# Reshaping an antibody against a DUF465 protein

Our target is a bacterial DUF465 domain-containing protein: MLHEYRDVIAKLKVEDKYFEKMFEKHNALDEEIAQLEKNMADQFEIEKMKKEKLKLKDQVYSHIMTYKKENNL

Our starting antibody Fv, numbered sequentially along each chain, is: VH: EVKLEESGGGLVQPGGSMKLSCATSGFDFSEYVMDWVRQSPEKGLEWVAEIAPASLGYATYYAESVKGRFTISRDDSKRRVYLQMNTLRAEDTGIYYCTGGDFLSYGYDYWGQGTLVTVSA VL: DVVMTQTPLSLPVSLGNQASISCRSSQSLLDSDGETYLHWYLQKPGQSPKLLIYKVSKQASGVPDRFSGSGSGTDFTLKISRVEAEDLGVYFCSQDSHEPVTFGSGTKLEIK

A model of the two together, with the target as the first chain:
Amino acid sequence: MLHEYRDVIAKLKVEDKYFEKMFEKHNALDEEIAQLEKNMADQFEIEKMKKEKLKLKDQVYSHIMTYKKENNL
Amino acid sequence: EVKLEESGGGLVQPGGSMKLSCATSGFDFSEYVMDWVRQSPEKGLEWVAEIAPASLGYATYYAESVKGRFTISRDDSKRRVYLQMNTLRAEDTGIYYCTGGDFLSYGYDYWGQGTLVTVSA
Amino acid sequence: DVVMTQTPLSLPVSLGNQASISCRSSQSLLDSDGETYLHWYLQKPGQSPKLLIYKVSKQASGVPDRFSGSGSGTDFTLKISRVEAEDLGVYFCSQDSHEPVTFGSGTKLEIK
Repeated sequence: MLHEYRDVIAKLKVEDKYFEKMFEKHNALDEEIAQLEKNMADQFEIEKMKKEKLKLKDQVYSHIMTYKKENNL
Repeated sequence: EVKLEESGGGLVQPGGSMKLSCATSGFDFSEYVMDWVRQSPEKGLEWVAEIAPASLGYATYYAESVKGRFTISRDDSKRRVYLQMNTLRAEDTGIYYCTGGDFLSYGYDYWGQGTLVTVSA
Repeated sequence: DVVMTQTPLSLPVSLGNQASISCRSSQSLLDSDGETYLHWYLQKPGQSPKLLIYKVSKQASGVPDRFSGSGSGTDFTLKISRVEAEDLGVYFCSQDSHEPVTFGSGTKLEIK
């Protein structure tokens, strides 16, 4: 799935510590939300975490597209 | 409730054309990567084509076996994805699934029921 | 293309017993971003595939705890701790670490 964009992620993770932390936080939230949904945890808390994950996803995508534009990709 | 519904399959002669459609509902379609995956007894599950969401520039990708013959597209306002298939060959026969995935999760979360495409003289 | 080899191709099992399905890839699935894009799907009779496990061990939404995934590199396993009648069908592994996405040939789980 979108391997060209995954290659950009790999470069950004090495070159940008802020991006690396943001990407890792997104993936950690994704896993935690799945676990909480399975255990029928507080739906308000789950929805709050989903909104945070969505914000991180938007930031990750924005960094990818900025990198591609700056490198004429 | 998530729904993906493929249509437009059927019988077609070699060299012919066909357009598949996939109607979607119940998920954030405009943020999903959308794919076509086909299944046949000879080759099993085989990825065909992929289109990125608007936020990733609508980039398109194709399996080598279909490049130049197939075109994937999407209409976010209608929540639909399409596959235009030209110059069809017997080897294109199979069940075509519309699939969707969240790029950062990297699985095909949602699959339609499939539409059968039969390419036979 | 990365070849995905599943064993066994057919797995007869008694209800309530454990089932174990192996998937091996022709290349390491550890991607350059540090993630491993190995997924498991179940196709029940007359249905389309459905995601069970993503990124080796993460359960998809609504997947029972009896399904677990493990492995790294080129060697991966799906385990079903107590097989139920609803678990019958064909299990596929897939890789998305290398272009193009490729699938295993499937393992048919059937009741003894």

All structures and outcomes here are computational predictions, assessed at the interface rather than measured.

## The light CDR1 loop and the heavy chain's hydrophobic contacts

We begin with heavy V33F and light D31Q/D33Q, which are predicted to impair binding severely. Light Asp31 has a salt bridge to target Arg6 that neutral glutamine cannot keep, and light Gln33 loses a backbone hydrogen bond to target Lys13. The bulkier heavy Phe33 reaches target Tyr5, but the pose shifts, and heavy Glu50 and Ala52 no longer rest against target Leu2. The starting design remains our reference, the design to beat.

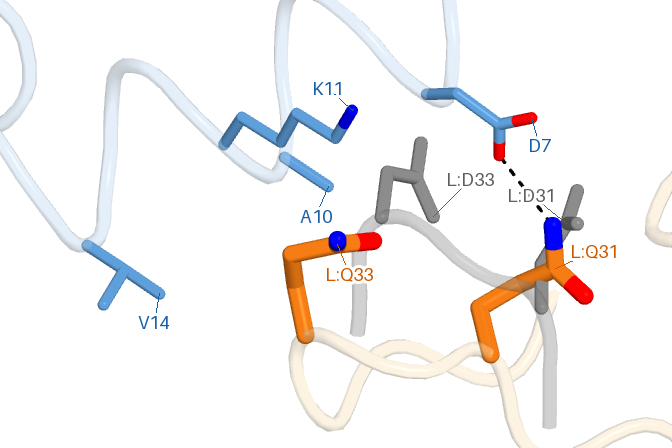
Light D31Q/D33Q near target Asp7, Ala10 and Lys11, with the old binder laid onto the new pose, old side chains gray, new ones orange and target residues blue. Dashes in these pictures mark polar contacts in a single prediction; the description keeps to bonds found in a majority of the models.

Next come heavy L56G and light E35D/Y54F, and the modelled interaction gets much weaker. Heavy Leu56 lies against target Tyr5, Tyr61 and Met65, a hydrophobic patch that glycine has no side chain to cover. Light Phe54 lacks the hydroxyl that bonded to target Asp30. Light Asp35 gains a salt bridge to target Lys13 in a shifted pose, apparently too little compensation.

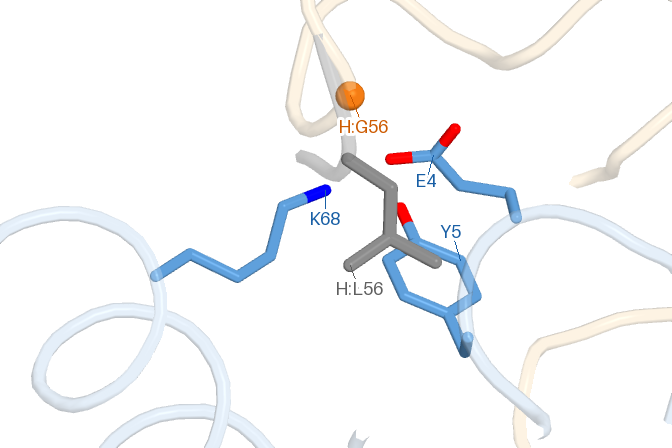
Heavy L56G near target Glu4, Tyr5 and Lys68, with the old binder laid onto the new pose.

Now take light E35L alone, which is predicted to improve binding. The contacts do not explain why: glutamate only grazes target Phe23 and Asn27, leucine only grazes Asn27, and some contacts elsewhere disappear. Removing a charge near a hydrophobic surface may help. Light Leu35 enters the reference.

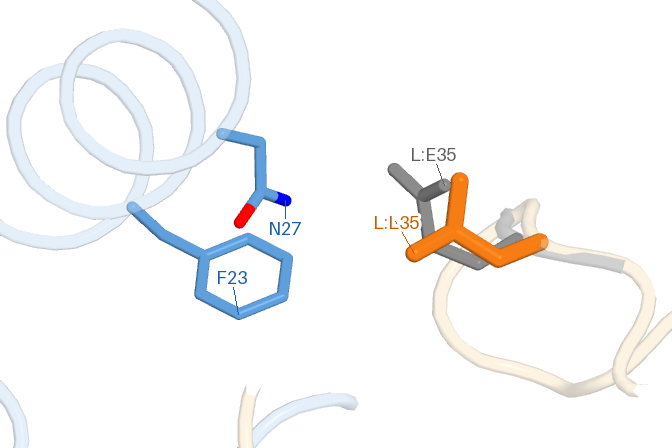
Light E35L beside target Phe23 and Asn27.

## Around target Tyr61 and the N-terminus

Heavy S55K with light K58Y/S97Y is a far poorer predicted binder. The complex cannot be placed reliably, so we can reason only from the old contacts. Light Lys58 forms a salt bridge to target Glu31, which tyrosine cannot replace, and enlarging either serine could crowd the interface.

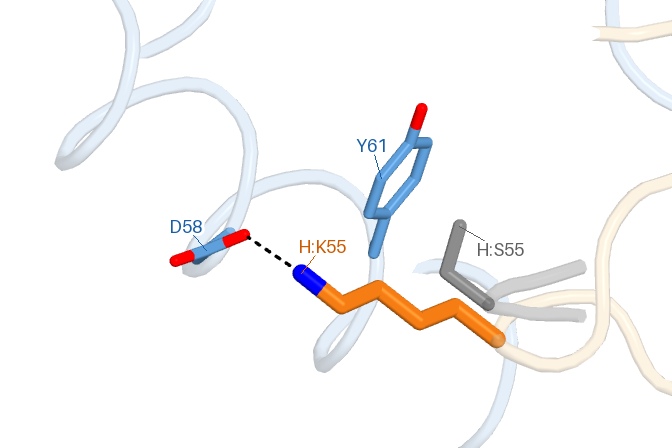
Heavy S55K with target Asp58 and Tyr61.

With heavy S55A/Y106G and light V101I, the modelled interaction gets stronger. Heavy Ala55 settles against target Tyr61, and light Ile101 against target Met1, where both predecessors made only glancing contact. Heavy position 106 stays marginal. Closer nonpolar packing plausibly helps, though we cannot credit any single substitution. All three carry forward.

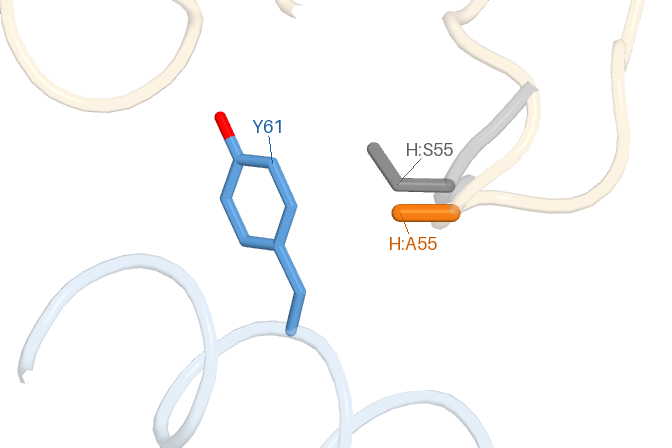
Heavy S55A beside target Tyr61.

Heavy V33I/F103W/G107R is predicted to be tolerated, with essentially no change. Heavy Trp103 extends to target Ile64 and hydrogen-bonds to the target Met1 backbone, while heavy Arg107 pairs with target Asp30. But that arginine also approaches the positive target Lys53, heavy Ile33 loses target Met1, and heavy Glu50 releases target Leu2. Gains and losses seem to cancel, and we keep the reference.

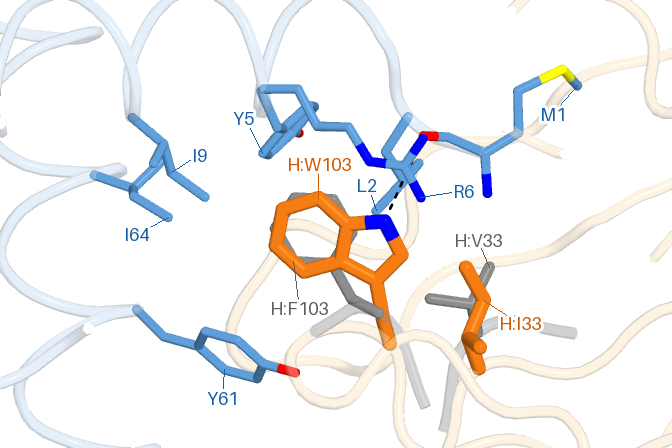
Heavy V33I/F103W among target Met1, Leu2, Tyr5, Tyr61 and Ile64.

## Heavy CDR3 and the target helices

The next step, heavy V33L/L104E/Y108H, is predicted to be very damaging. Heavy Leu104 nestles among target His26, Lys57, Val60 and Tyr61; glutamate retains only His26, probably because a carboxylate suits this largely nonpolar packing poorly. Heavy positions 33 and 108 also both lose target Met1.

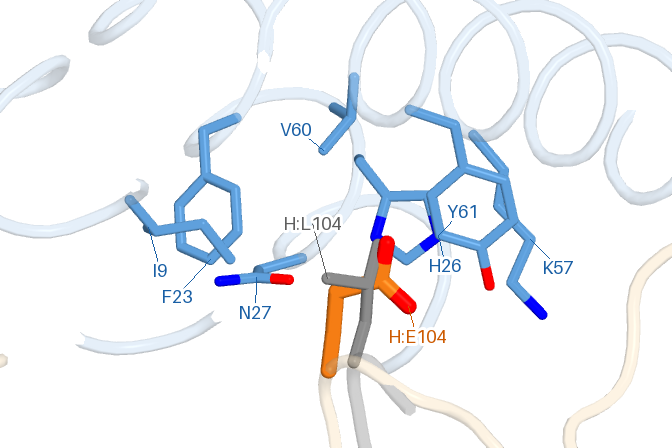
Heavy L104E with target His26, Lys57, Val60 and Tyr61.

What about heavy A55V/L104S with light Q59D? Predicted binding is sharply impaired. Heavy Val55 still meets target Tyr61, and light Asp59 turns a hydrogen bond with target Lys38 into a salt bridge. However, small, polar heavy Ser104 leaves leucine's site for target Asp30. Emptying that site is a likely cost in both this step and the previous one.

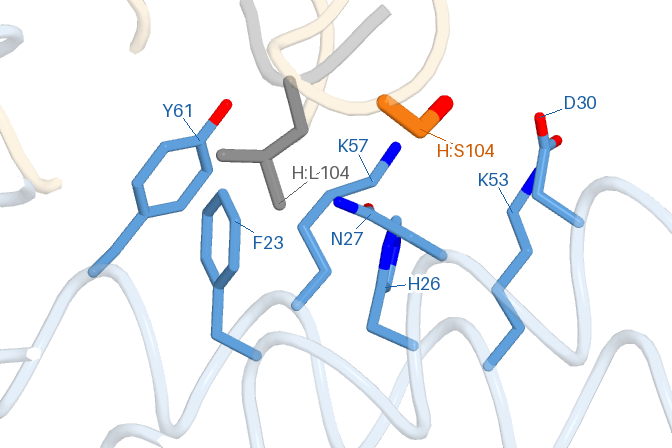
Heavy L104S with target His26, Asp30, Lys57 and Tyr61.

Heavy L104F/S105R with light D33I is a better predicted binder. Heavy Phe104 keeps leucine's partners and adds target Phe23, consistent with a preference for hydrophobic bulk. Heavy Arg105 forms a salt bridge to target Asp30, which serine merely brushed. Light Ile33 preserves the backbone hydrogen bond to target Lys13 and now lies against target Arg6, Ile9, Ala10, Lys13 and Phe23. Any of these could contribute, and all three join the reference.

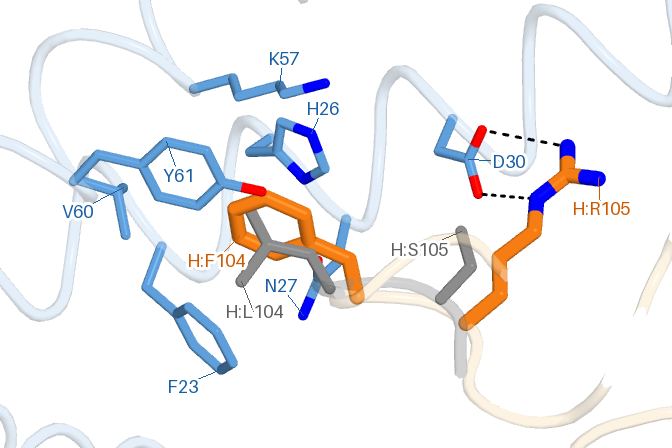
Heavy L104F/S105R with target Phe23, His26, Asp30, Val60 and Tyr61.

We then try heavy R105E and light H98Y/I101M, and the modelled interaction gets weaker. Reversing the charge at heavy 105 replaces attraction to target Asp30 with likely repulsion. Light Met101 also loses isoleucine's contact with target His3, while light position 98 remains peripheral.

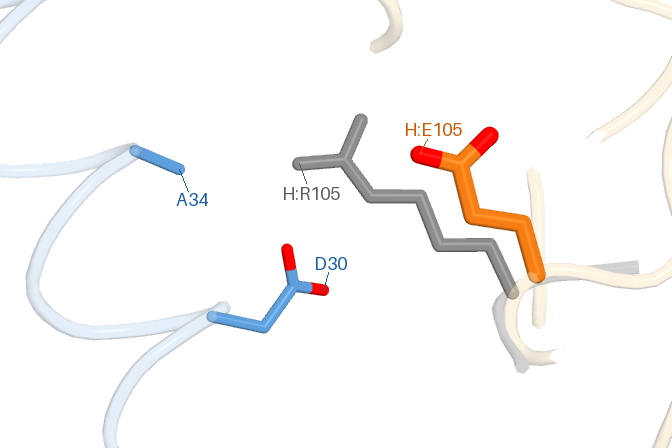
Heavy R105E near target Asp30 and Ala34.

Heavy R105Y with light S32Y/Y54F is predicted to impair binding greatly. Light Tyr32 gains a hydrogen bond to target Asp7, but neighboring light Ile33 comes away from target Arg6 and Ile9. Target Asp30 loses its salt bridge and its faint contact with light position 54. Since the step with outright charge reversal costs less, the missing bridge is probably only part of the explanation.

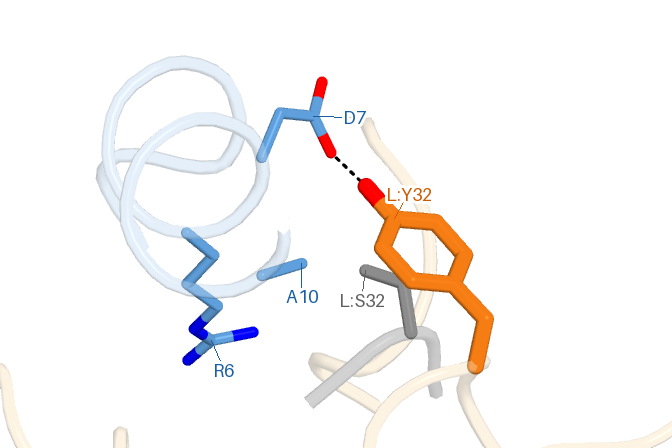
Light S32Y near target Arg6, Asp7 and Ala10.

## Around target Met1, His3 and Arg6

Light Y37K/S97N/E99Y gives a much poorer predicted binder. Light Tyr37 rests against target Arg6, a good pairing of aromatic ring and cation, whereas lysine puts positive beside positive. Light Asn97 remains marginal, and a new hydrogen bond from light Tyr99 to the target Leu2 backbone apparently cannot compensate.

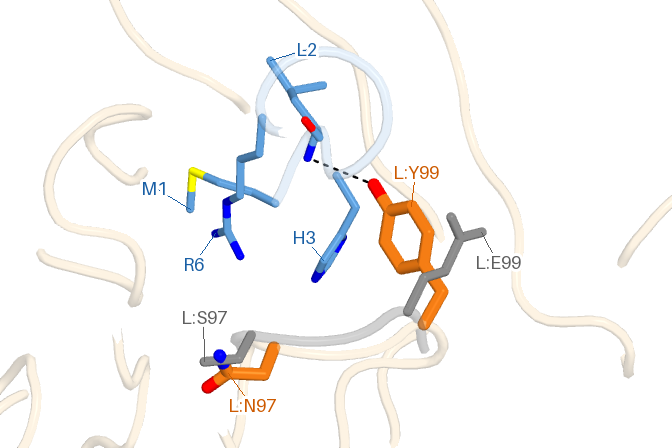
Light S97N/E99Y with target Met1, Leu2, His3 and Arg6.

Heavy G57D/G106R with light D96N is predicted to be highly damaging. No trustworthy pose emerges. In the reference, light Asp96 hydrogen-bonds to target Met1 and His3 and forms a salt bridge to target Arg6. Asparagine removes that charge, though replacing the glycines could also crowd or strain their loops.

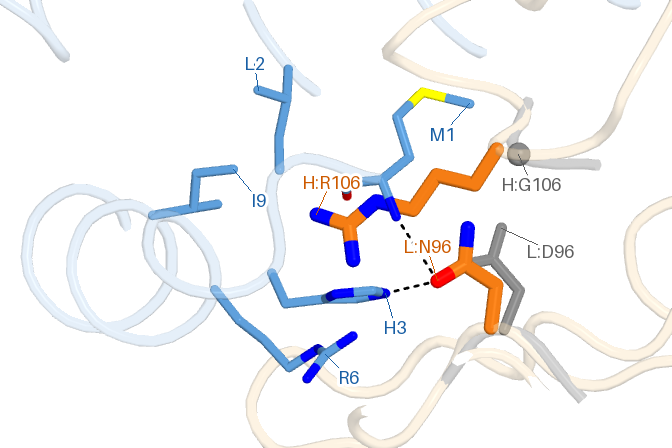
Light D96N and heavy G106R with target Met1, His3 and Arg6.

With heavy Y108G and light Y54T/E99Q, the modelled interaction gets far weaker. Light Gln99 keeps target His3 and adds target Met1. Meanwhile, heavy Gly108 has no ring to lay against that methionine, and light Thr54 loses a slight contact with target Asp30. Removing the aromatic side chains may also leave nearby loops less supported.

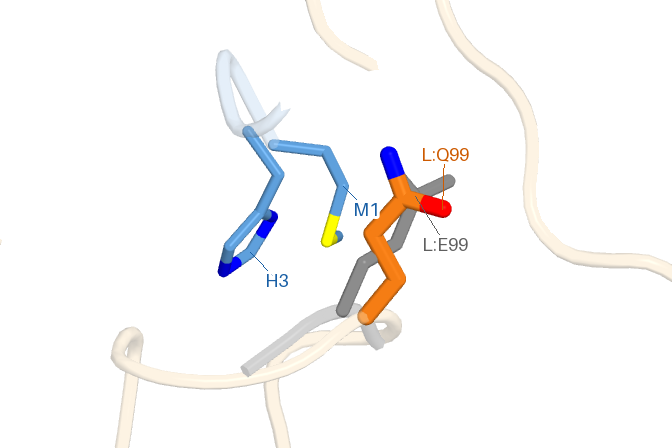
Light E99Q beside target Met1 and His3.

Heavy G101A/G107K with light Y37W is predicted to impair binding. The direct contacts offer little explanation: heavy Ala101 gains packing against target Met1, heavy Lys107 hardly engages, and light Trp37 still meets target Arg6. The cost may be indirect, as light Leu35 loses target Phe23 and light Ile101 trades target His3 for Met1.

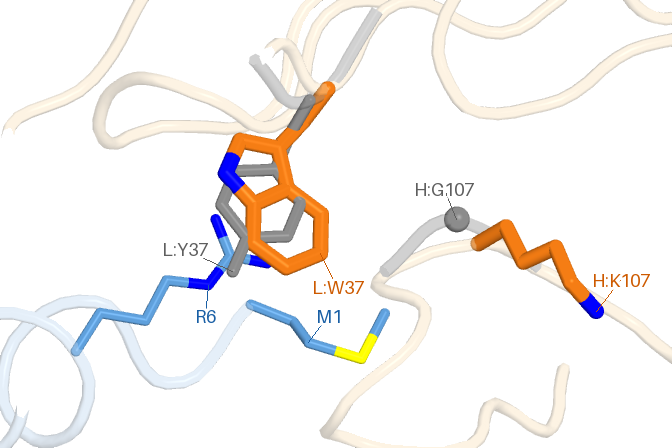
Light Y37W and heavy G107K with target Met1 and Arg6.

## The whole interface

Our best design carries heavy S55A/L104F/S105R/Y106G and light D33I/E35L/V101I. It is a far better predicted binder than the start, with a confidently modelled interface.

Its sequence is: VH: EVKLEESGGGLVQPGGSMKLSCATSGFDFSEYVMDWVRQSPEKGLEWVAEIAPAALGYATYYAESVKGRFTISRDDSKRRVYLQMNTLRAEDTGIYYCTGGDFFRGGYDYWGQGTLVTVSA VL: DVVMTQTPLSLPVSLGNQASISCRSSQSLLDSIGLTYLHWYLQKPGQSPKLLIYKVSKQASGVPDRFSGSGSGTDFTLKISRVEAEDLGVYFCSQDSHEPITFGSGTKLEIK

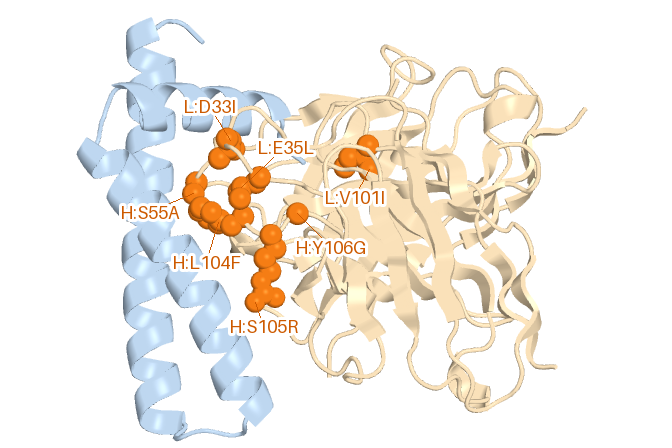
The final complex, with the target pale blue, the binder pale orange and side chains that differ from the start as orange spheres.

So what does this target want? Most substitutions come in groups, so preferences at single positions are inferences. Along the target helices, the predictions favor hydrophobic coverage: phenylalanines at heavy 103 and 104, alanine and leucine at heavy 55 and 56, and aliphatic side chains at light 33 and 35 near target Phe23. They also favor complementary charges, with heavy Arg105 facing target Asp30, light Lys58 facing target Glu31, and light Asp96 facing target Arg6.

Near the target's N-terminus, they favor keeping heavy Val33 and Glu50 around target Met1 and Leu2, heavy Tyr108 against target Met1, and light Tyr37 against target Arg6. They disfavor polar side chains at heavy 104, glycine at heavy 56 or 108, and like charges beside target Arg6 or Asp30. In these models, a new salt bridge or hydrogen bond seldom makes up for lost packing.